Engineer: The target is a bacterial VOC domain-containing protein: MEEGCKPSSFCHIVIPSPDLERAKLFYERIFGWRTQAYVPGEKYWFFQSGNVGGAFDGHRRPAAKSVVLVIRVHDLQRTLETIAKHGGKVIQGPGRIGEASPGHDAYFLDPNGNEMGLYSAE

The starting minibinder is: SIQERPLTSNEQYEILLLNRMLQQIRQRVRAARAAGDAKALAKEQKKLRILKKTIEKKEKLYEILDPKWHKKYMKVKRANEKNNADADSDN

Modelled complex:
């Protein structure tokens, strides 16, 4: 069974990033993403987040209300501390997802102002 | 050892976006040449050379990984490709 090739699945995610260098450093350091600029000077830097790829697009500006992408992490509290240290801003959480759930979530702004989410199963 | 596997949707889309970026750079080369802007021309020509090499490397890899997809991709690319000799020239 071939995974990642299903139609109607995400195949590319574009994150508005006027400051591409800050986006690269932030997501690589906190989440271990890989970034490929391919061509120096072009403002479209590709990234890989596990099995999902996308790009930081320097020609796009974040919207005040937009789609929120949620990144799964192992240690939500430590990740939030690292986010704050590297130019992000925690805007909500951490908090439990429901009364009986062991899972927690939180939300932050990345250095370019995109709202993002975090999820931990613990 | 590189084993055959289907390309992912991301891999397929990425190389198409790289080819679109290549054509955008070619248009900027043509514009800089028409304007006599030597500084812009040299800058865009360097980008063009780098991106062509990147695309060629991916095409070679994808021929090994997913030969059926690669064959279809190259057929469409060649059918849609215009003469780019003017933009790809180093002059």
């Amino acid at each position: 069974m071939e995974e990642g090739c299903k139609p109607s699945s995400f195949c590319h995610i574009v994150i508005p990033s006027p400051d591409l260098e800050r986006a690269k450093l932030f997501y690589e350091r906190i989440f271990g993403w890989r970034t490929q600029a391919y061509v120096p000077g072009e403002k479209y830097w590709f990234f890989q987040s596990g099995n999902v790829g996308g790009a930081f697009d320097g020609h796009r500006r974040p919207a005040a209300k937009s789609v929120v992408l949620v990144i799964r992490v192992h240690d939500l509290q430590r990740t939030l501390e690292t986010i704050a240290k590297h130019g992000g801003k925690v805007i909500q959480g951490p908090g439990r997802i429901g009364e009986a759930s062991p899972g927690h979530d939180a939300y932050f702004l990345d250095p370019n102002g995109n709202e993002m989410g975090l999820y931990s199963a613990e | 050892s590189i084993q055959e596997r289907p390309l992912t949707s991301n891999e397929q889309y990425e190389i198409l976006l790289l080819n679109r970026m290549l054509q955008q750079i070619r248009q900027r080369v043509r514009a800089a040449r028409a304007a006599g802007d030597a500084k812009a021309l040299a800058k865009e020509q360097k980008k063009l050379r780098i991106l062509k090499k990147t695309i060629e490397k991916k095409e070679k890899l994808y021929e090994i990984l997913d030969p059926k997809w690669h064959k279809k991709y190259m057929k469409v690319k060649r059918a849609n490709e215009k003469n780019n000799a003017d933009a790809d020239s180093d002059n």

Analyst: All structures and binding outcomes here are computer predictions, not measurements.

Engineer: What happens with L17A, S89D and N91Q?

Analyst: Predicted binding is about level, so the parent sequence stays. Binder Leu17, in the first helix, rests against the target's His12 and Phe46; alanine keeps only Phe46. The other changes lie in the tail, without lasting target contact.

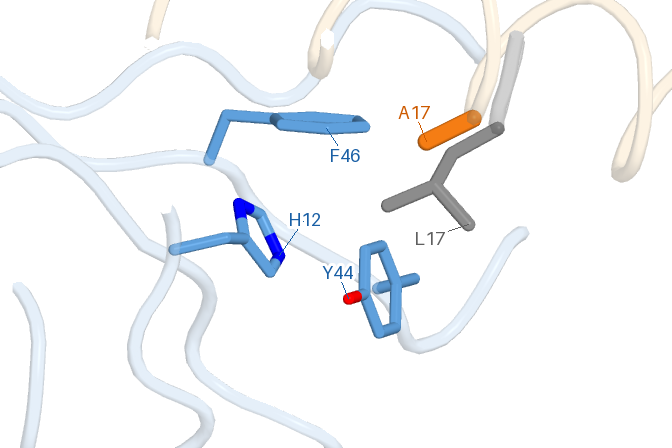
L17A near target His12, Tyr44 and Phe46, with the old side chain gray, the new one orange and target residues blue. The close-ups each come from a single predicted structure, whose polar contacts are dashed; only those that persist from model to model count as bonds in the text.

Engineer: And I25N, further along that helix?

Analyst: It is expected to hurt and is dropped. Binder Ile25 lies against the target's Glu42, and with asparagine the model finds no reliable arrangement. Losing a nonpolar, helix-friendly side chain may be the reason.

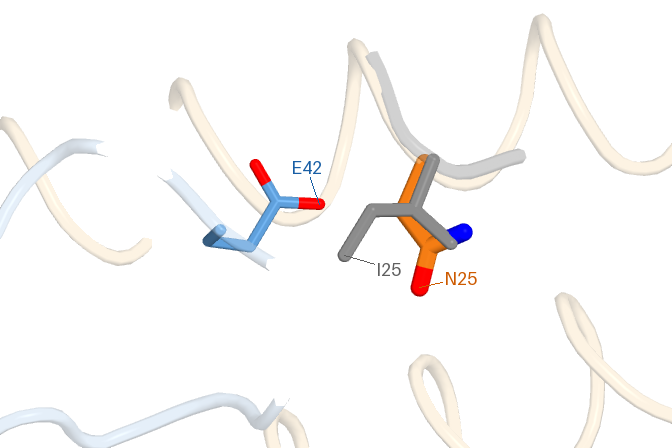
I25N beside target Glu42.

Engineer: What about E14I, R28K and T54Y?

Analyst: This candidate is predicted to bind more weakly and is set aside. In the parent sequence, Glu14 hydrogen-bonds to the target's Tyr38, Thr54 touches that ring from the second helix, and Arg28 forms a salt bridge with target Glu42. Isoleucine cannot make that hydrogen bond, but the candidate's placement is uncertain and no single change can be blamed.

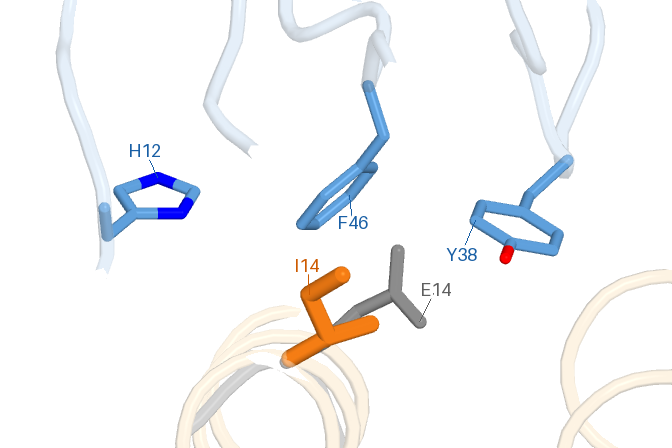
E14I, overlaid on the earlier pose, with target His12, Tyr38 and Phe46.

Engineer: Suppose we combine E14T, R28M and L51F.

Analyst: That is expected to be a weaker binder, and isn't kept. Methionine removes the charge facing target Glu42, threonine shortens the reach toward target Tyr38, and phenylalanine adds bulk where binder Leu51 meets target Val39. Without a dependable pose, all remain suspects.

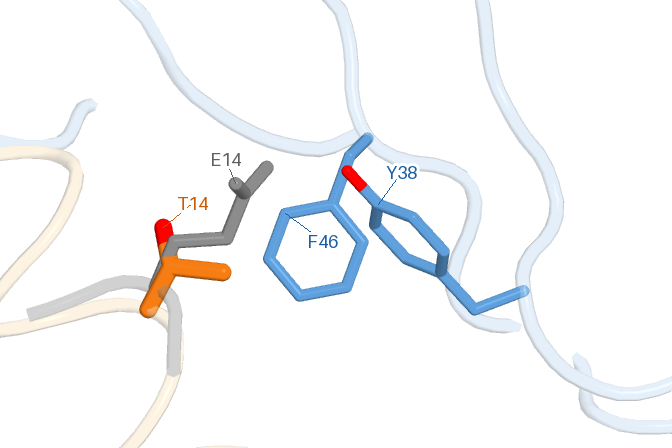
E14T near target Tyr38 and Phe46.

Engineer: How does E14D do alone?

Analyst: It is expected to make little difference, so the parent sequence stands. The shorter aspartate still touches target Phe46 but loses Tyr38, suggesting that this hydrogen bond is dispensable.

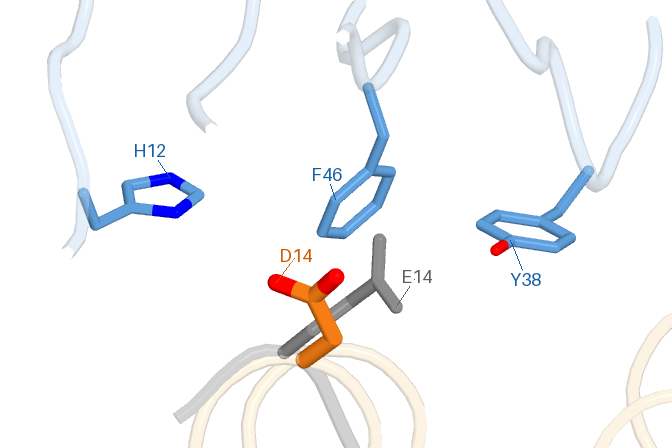
E14D with target His12, Tyr38 and Phe46.

Engineer: What do S9A, R20A and V76P do?

Analyst: Together they are expected to help, and this becomes the parent sequence. Binder Ser9 only grazes the target's Gly4, Cys5 and Cys11, whereas alanine settles against Cys5. Binder positions 20 and 76 have no persistent target contact before or after, and Lys47 loses touch with target Gly41. Which change matters is unclear from this candidate.

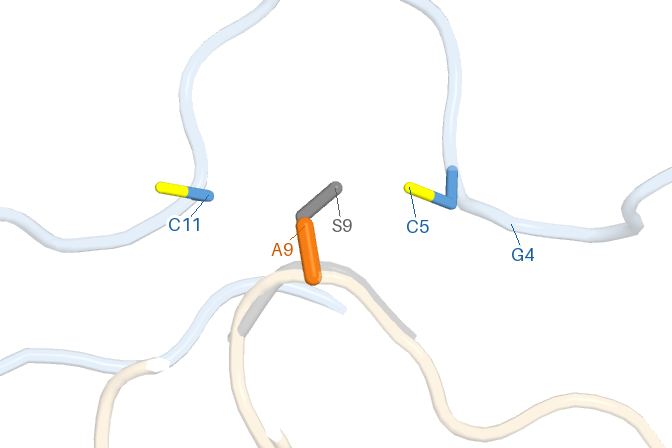
S9A near target Gly4, Cys5 and Cys11.

Engineer: Next, N10F, L17N and L51F?

Analyst: They are expected to hurt badly and are discarded; no convincing complex emerges. Binder Asn10 hydrogen-bonds to the backbone of target Cys11, which phenylalanine's side chain cannot do. Meanwhile, position 17 turns polar beside target Phe46, and position 51 grows beside target Val39. Any of these could contribute.

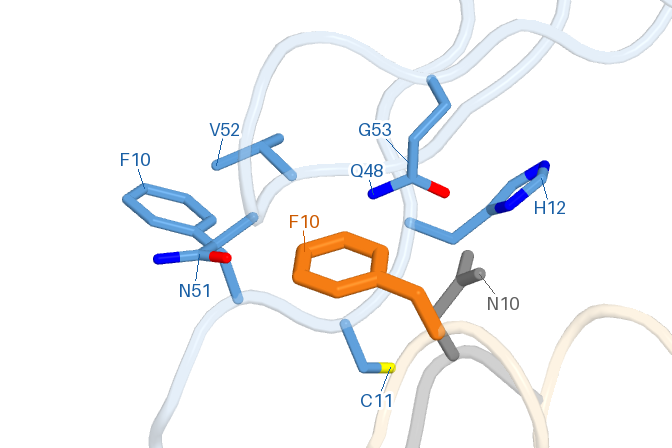
N10F among target residues including Cys11, His12, Gln48 and Gly53.

Engineer: And N10Q, L18Y and I25K?

Analyst: This candidate is predicted to bind much more weakly, so it goes no further. Its pose is unresolved, but glutamine may misplace the amide that bonds to target Cys11. Tyrosine brings a larger, more polar group where binder Leu18 meets target Tyr38 and Phe46. Lysine replaces Ile25, which now only brushes target Glu42.

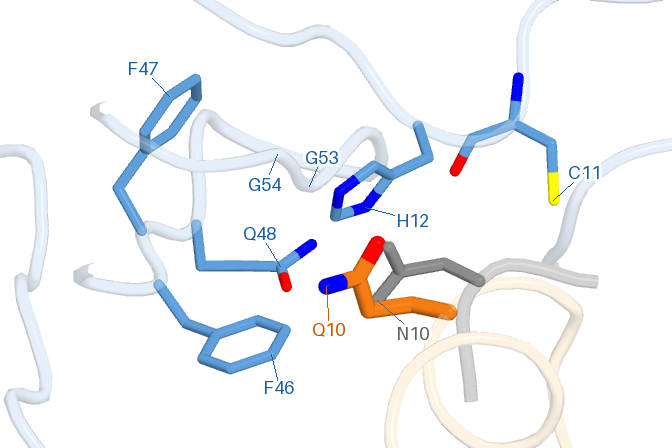
N10Q near target Cys11, His12, Gln48 and Gly53.

Engineer: What about R28Y by itself?

Analyst: It is expected to hurt, and arginine stays. Tyrosine cannot reproduce the salt bridge to target Glu42, and the binder's placement becomes uncertain. That suggests the charge pairing matters.

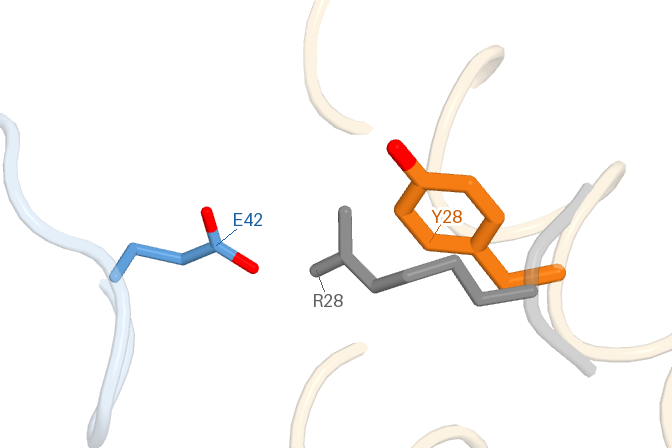
R28Y beside target Glu42.

Engineer: Then L18F?

Analyst: Predicted binding hardly moves, and leucine stays. Phenylalanine meets the same target rings, Tyr38 and Phe46. Binder Lys47 gains contact with target Gly41 and Glu42, while binder Glu14 loses Tyr38, so the shifts may cancel.

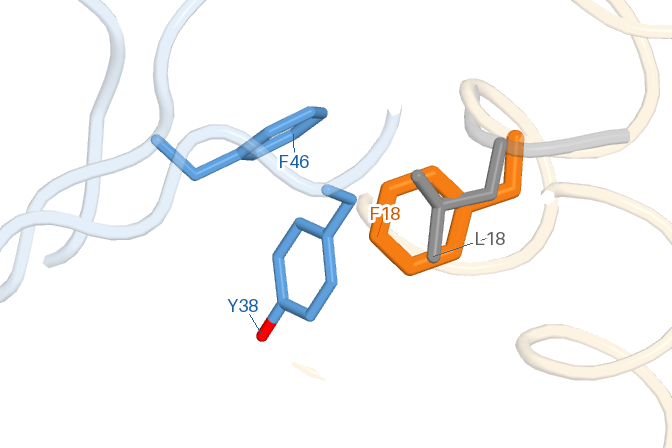
L18F against target Tyr38 and Phe46.

Engineer: What if A9S restores the serine?

Analyst: It is expected to neither help nor hurt, so alanine remains. Serine gives up the firmer contact with target Cys5 at no apparent cost. The earlier gain therefore probably involves R20A or V76P, though contacts don't explain how.

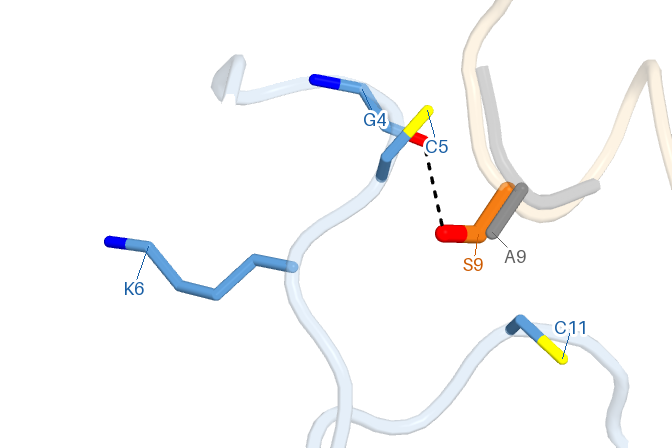
A9S near target Gly4, Cys5, Lys6 and Cys11.

Engineer: How do N10Y, L16N and L17G fare?

Analyst: This candidate is predicted to bind much more tightly and becomes the parent sequence. The binder shifts position. Tyr10 gives up asparagine's bond to target Cys11, lies against target Gln48 and Gly53, and makes a backbone-to-backbone hydrogen bond with target Asn51. Asn16 touches target Cys11, where leucine had no stable contact. Gly17 only skims target His12, Tyr44 and Phe46.

Binder Ala9 now meets target Asn51, and both Ala9 and Gln12 hydrogen-bond with target Glu2. Binder Glu14 leaves target Phe46, and Lys58 loses its bond to target Tyr38. Removing bulk at 17 may let the helix reseat around the new ring, but the changes share the credit.

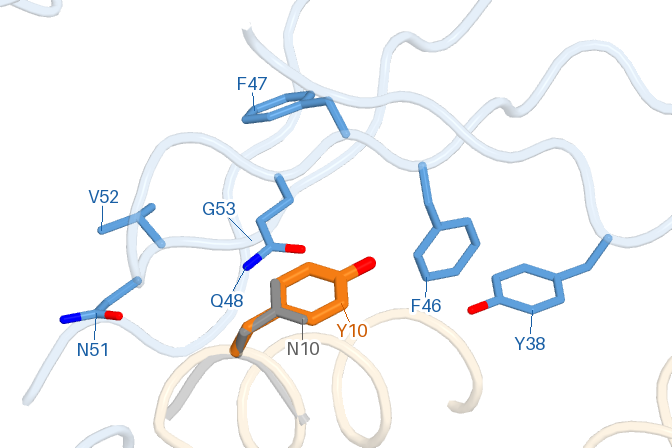
N10Y, with the old binder overlaid on the new pose, near target Gln48, Asn51, Val52 and Gly53.

Engineer: From there, G17E, Q24W and L51V?

Analyst: The result is expected to be a far weaker binder and is dropped. Glu17 hydrogen-bonds to target Tyr44 and touches Phe46, Trp24 loses glutamine's contact with Tyr44, and Val51 still meets target Val39. The binder's Ala9 and Tyr10 lose their hold on target Asn51. Refilling position 17 may push the helix out of place, though that change isn't isolated.

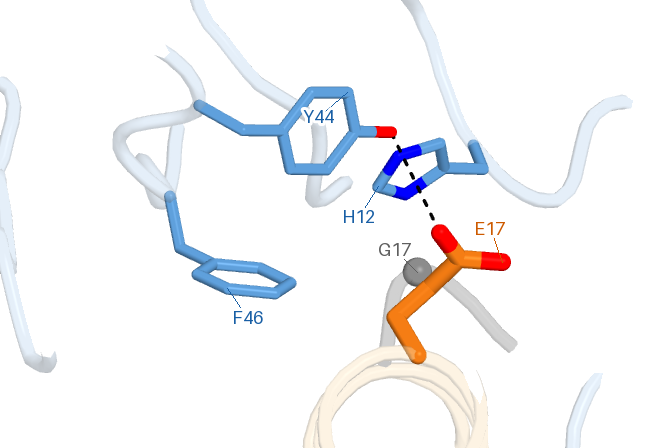
G17E with target His12, Tyr44 and Phe46.

Engineer: What about Y10F, E14D and K58L?

Analyst: They are expected to hurt greatly, so the parent sequence stays. The binder moves, and its Phe10 lies among target residues including Cys11, His12 and Val52, without tyrosine's Gln48 contact or the backbone bond to Asn51. Asp14 hydrogen-bonds to target His12 instead of Tyr38, while Leu58 keeps lysine's contact with Tyr38. The bonds to target Glu2 disappear. The new contacts seem poor compensation for those lost.

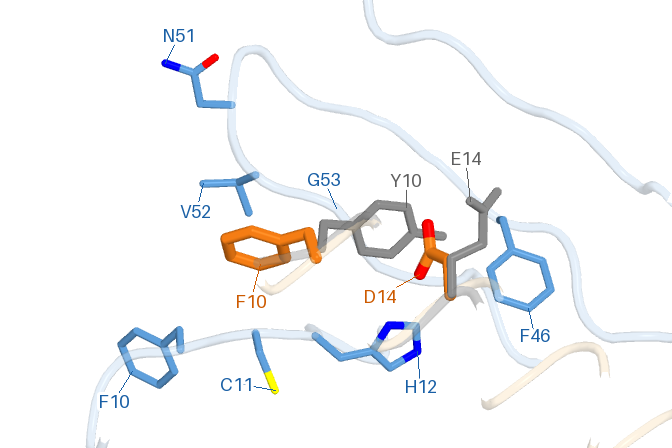
Y10F and E14D, with the old binder overlaid on the new pose, near target Cys11, His12, Phe46 and Asn51.

Engineer: And L18M alone?

Analyst: It is expected to be a stronger binder and becomes the parent sequence. Methionine touches target Tyr38 and Phe46 just as leucine does, while binder Gln12 loses its bond to target Glu2 and binder Gln24 leaves target Tyr44. Contacts don't explain the gain; perhaps the flexible, sulfur-containing chain fits the rings better.

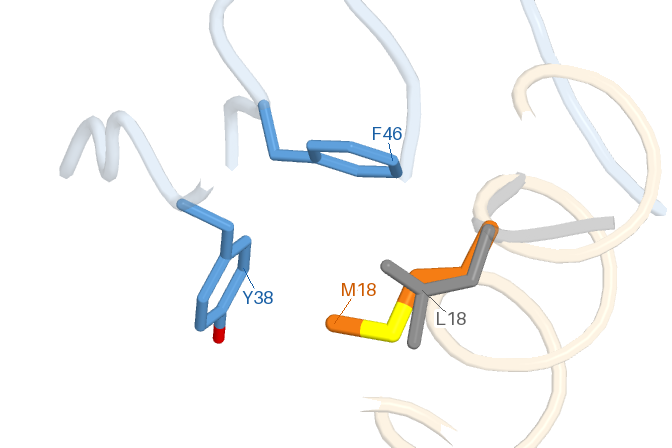
L18M against target Tyr38 and Phe46.

Engineer: How about M18L, M21L and I50Y?

Analyst: Predicted binding is much the same, and the changes aren't adopted. Leu18 keeps both target rings. Leu21 retains target Glu42, Tyr44 and Phe46 but loses Val39, and Tyr50, like isoleucine, covers target Val39 and Pro40. Since methionine at 18 is favored on its own, the other changes may offset its removal.

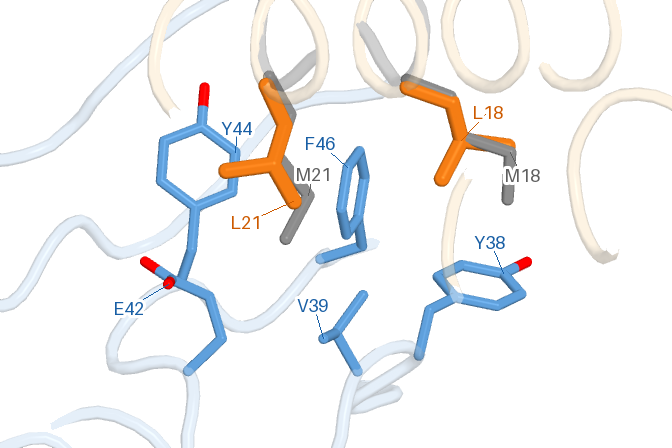
M21L and M18L with target Tyr38, Val39, Glu42, Tyr44 and Phe46.

Engineer: What does A9V do?

Analyst: It is expected to hurt severely, and alanine stays. Valine touches target Glu2 and Gly4 instead of Asn51. Binder Tyr10 loses its backbone bond to Asn51, and binder Gln12 leaves target Gly4 and Cys5. The branched side chain probably crowds this end of the helix.

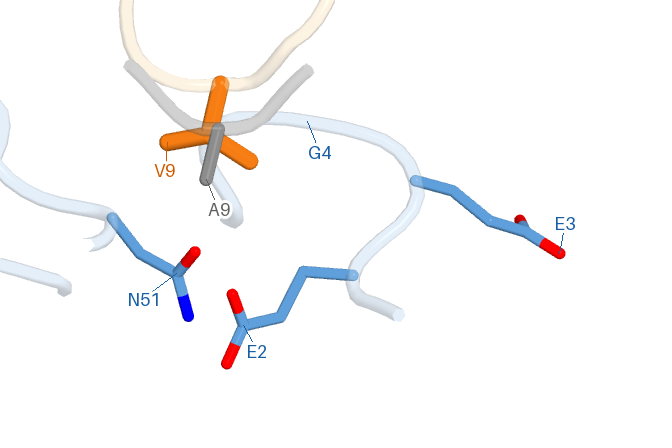
A9V near target Glu2, Glu3, Gly4 and Asn51.

Engineer: Which design comes out best?

Analyst: The one carrying S9A, N10Y, L16N, L17G, L18M, R20A and V76P. It has a confidently modelled interface and is predicted to bind far more tightly than the start: SIQERPLTAYEQYEINGMNAMLQQIRQRVRAARAAGDAKALAKEQKKLRILKKTIEKKEKLYEILDPKWHKKYMKPKRANEKNNADADSDN

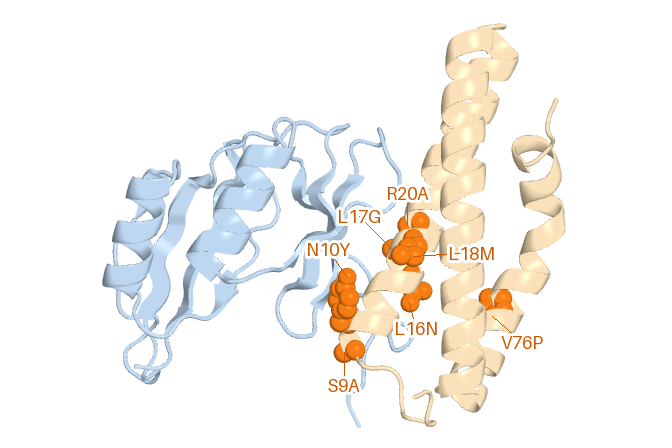
The final complex, with the target pale blue, the binder pale orange and side chains that differ from the start as orange spheres.

Engineer: So what does this target want from a binder?

Analyst: The predictions favor a first helix with a small residue at 9 and tyrosine at 10, seated against the target's Gln48, Asn51 and Gly53. Asn16 and Gly17 go with that tyrosine, supported only as a set. Binder Tyr13 spans the target surface around Cys11 and His12, though it is never varied.

Further along, they favor methionine at 18 against target Tyr38 and Phe46, a nonpolar side chain at 21 by target Tyr44, and arginine at 28 paired with target Glu42. On the second helix, Lys47 also pairs with Glu42, Ile50 and Leu51 cover target Val39, and Thr54 and Lys58 meet target Tyr38.

They disfavor valine at 9, asparagine at 25 and tyrosine at 28. More tentatively, they argue against refilling position 17 in the shifted pose, or any change that breaks the backbone bond to target Asn51.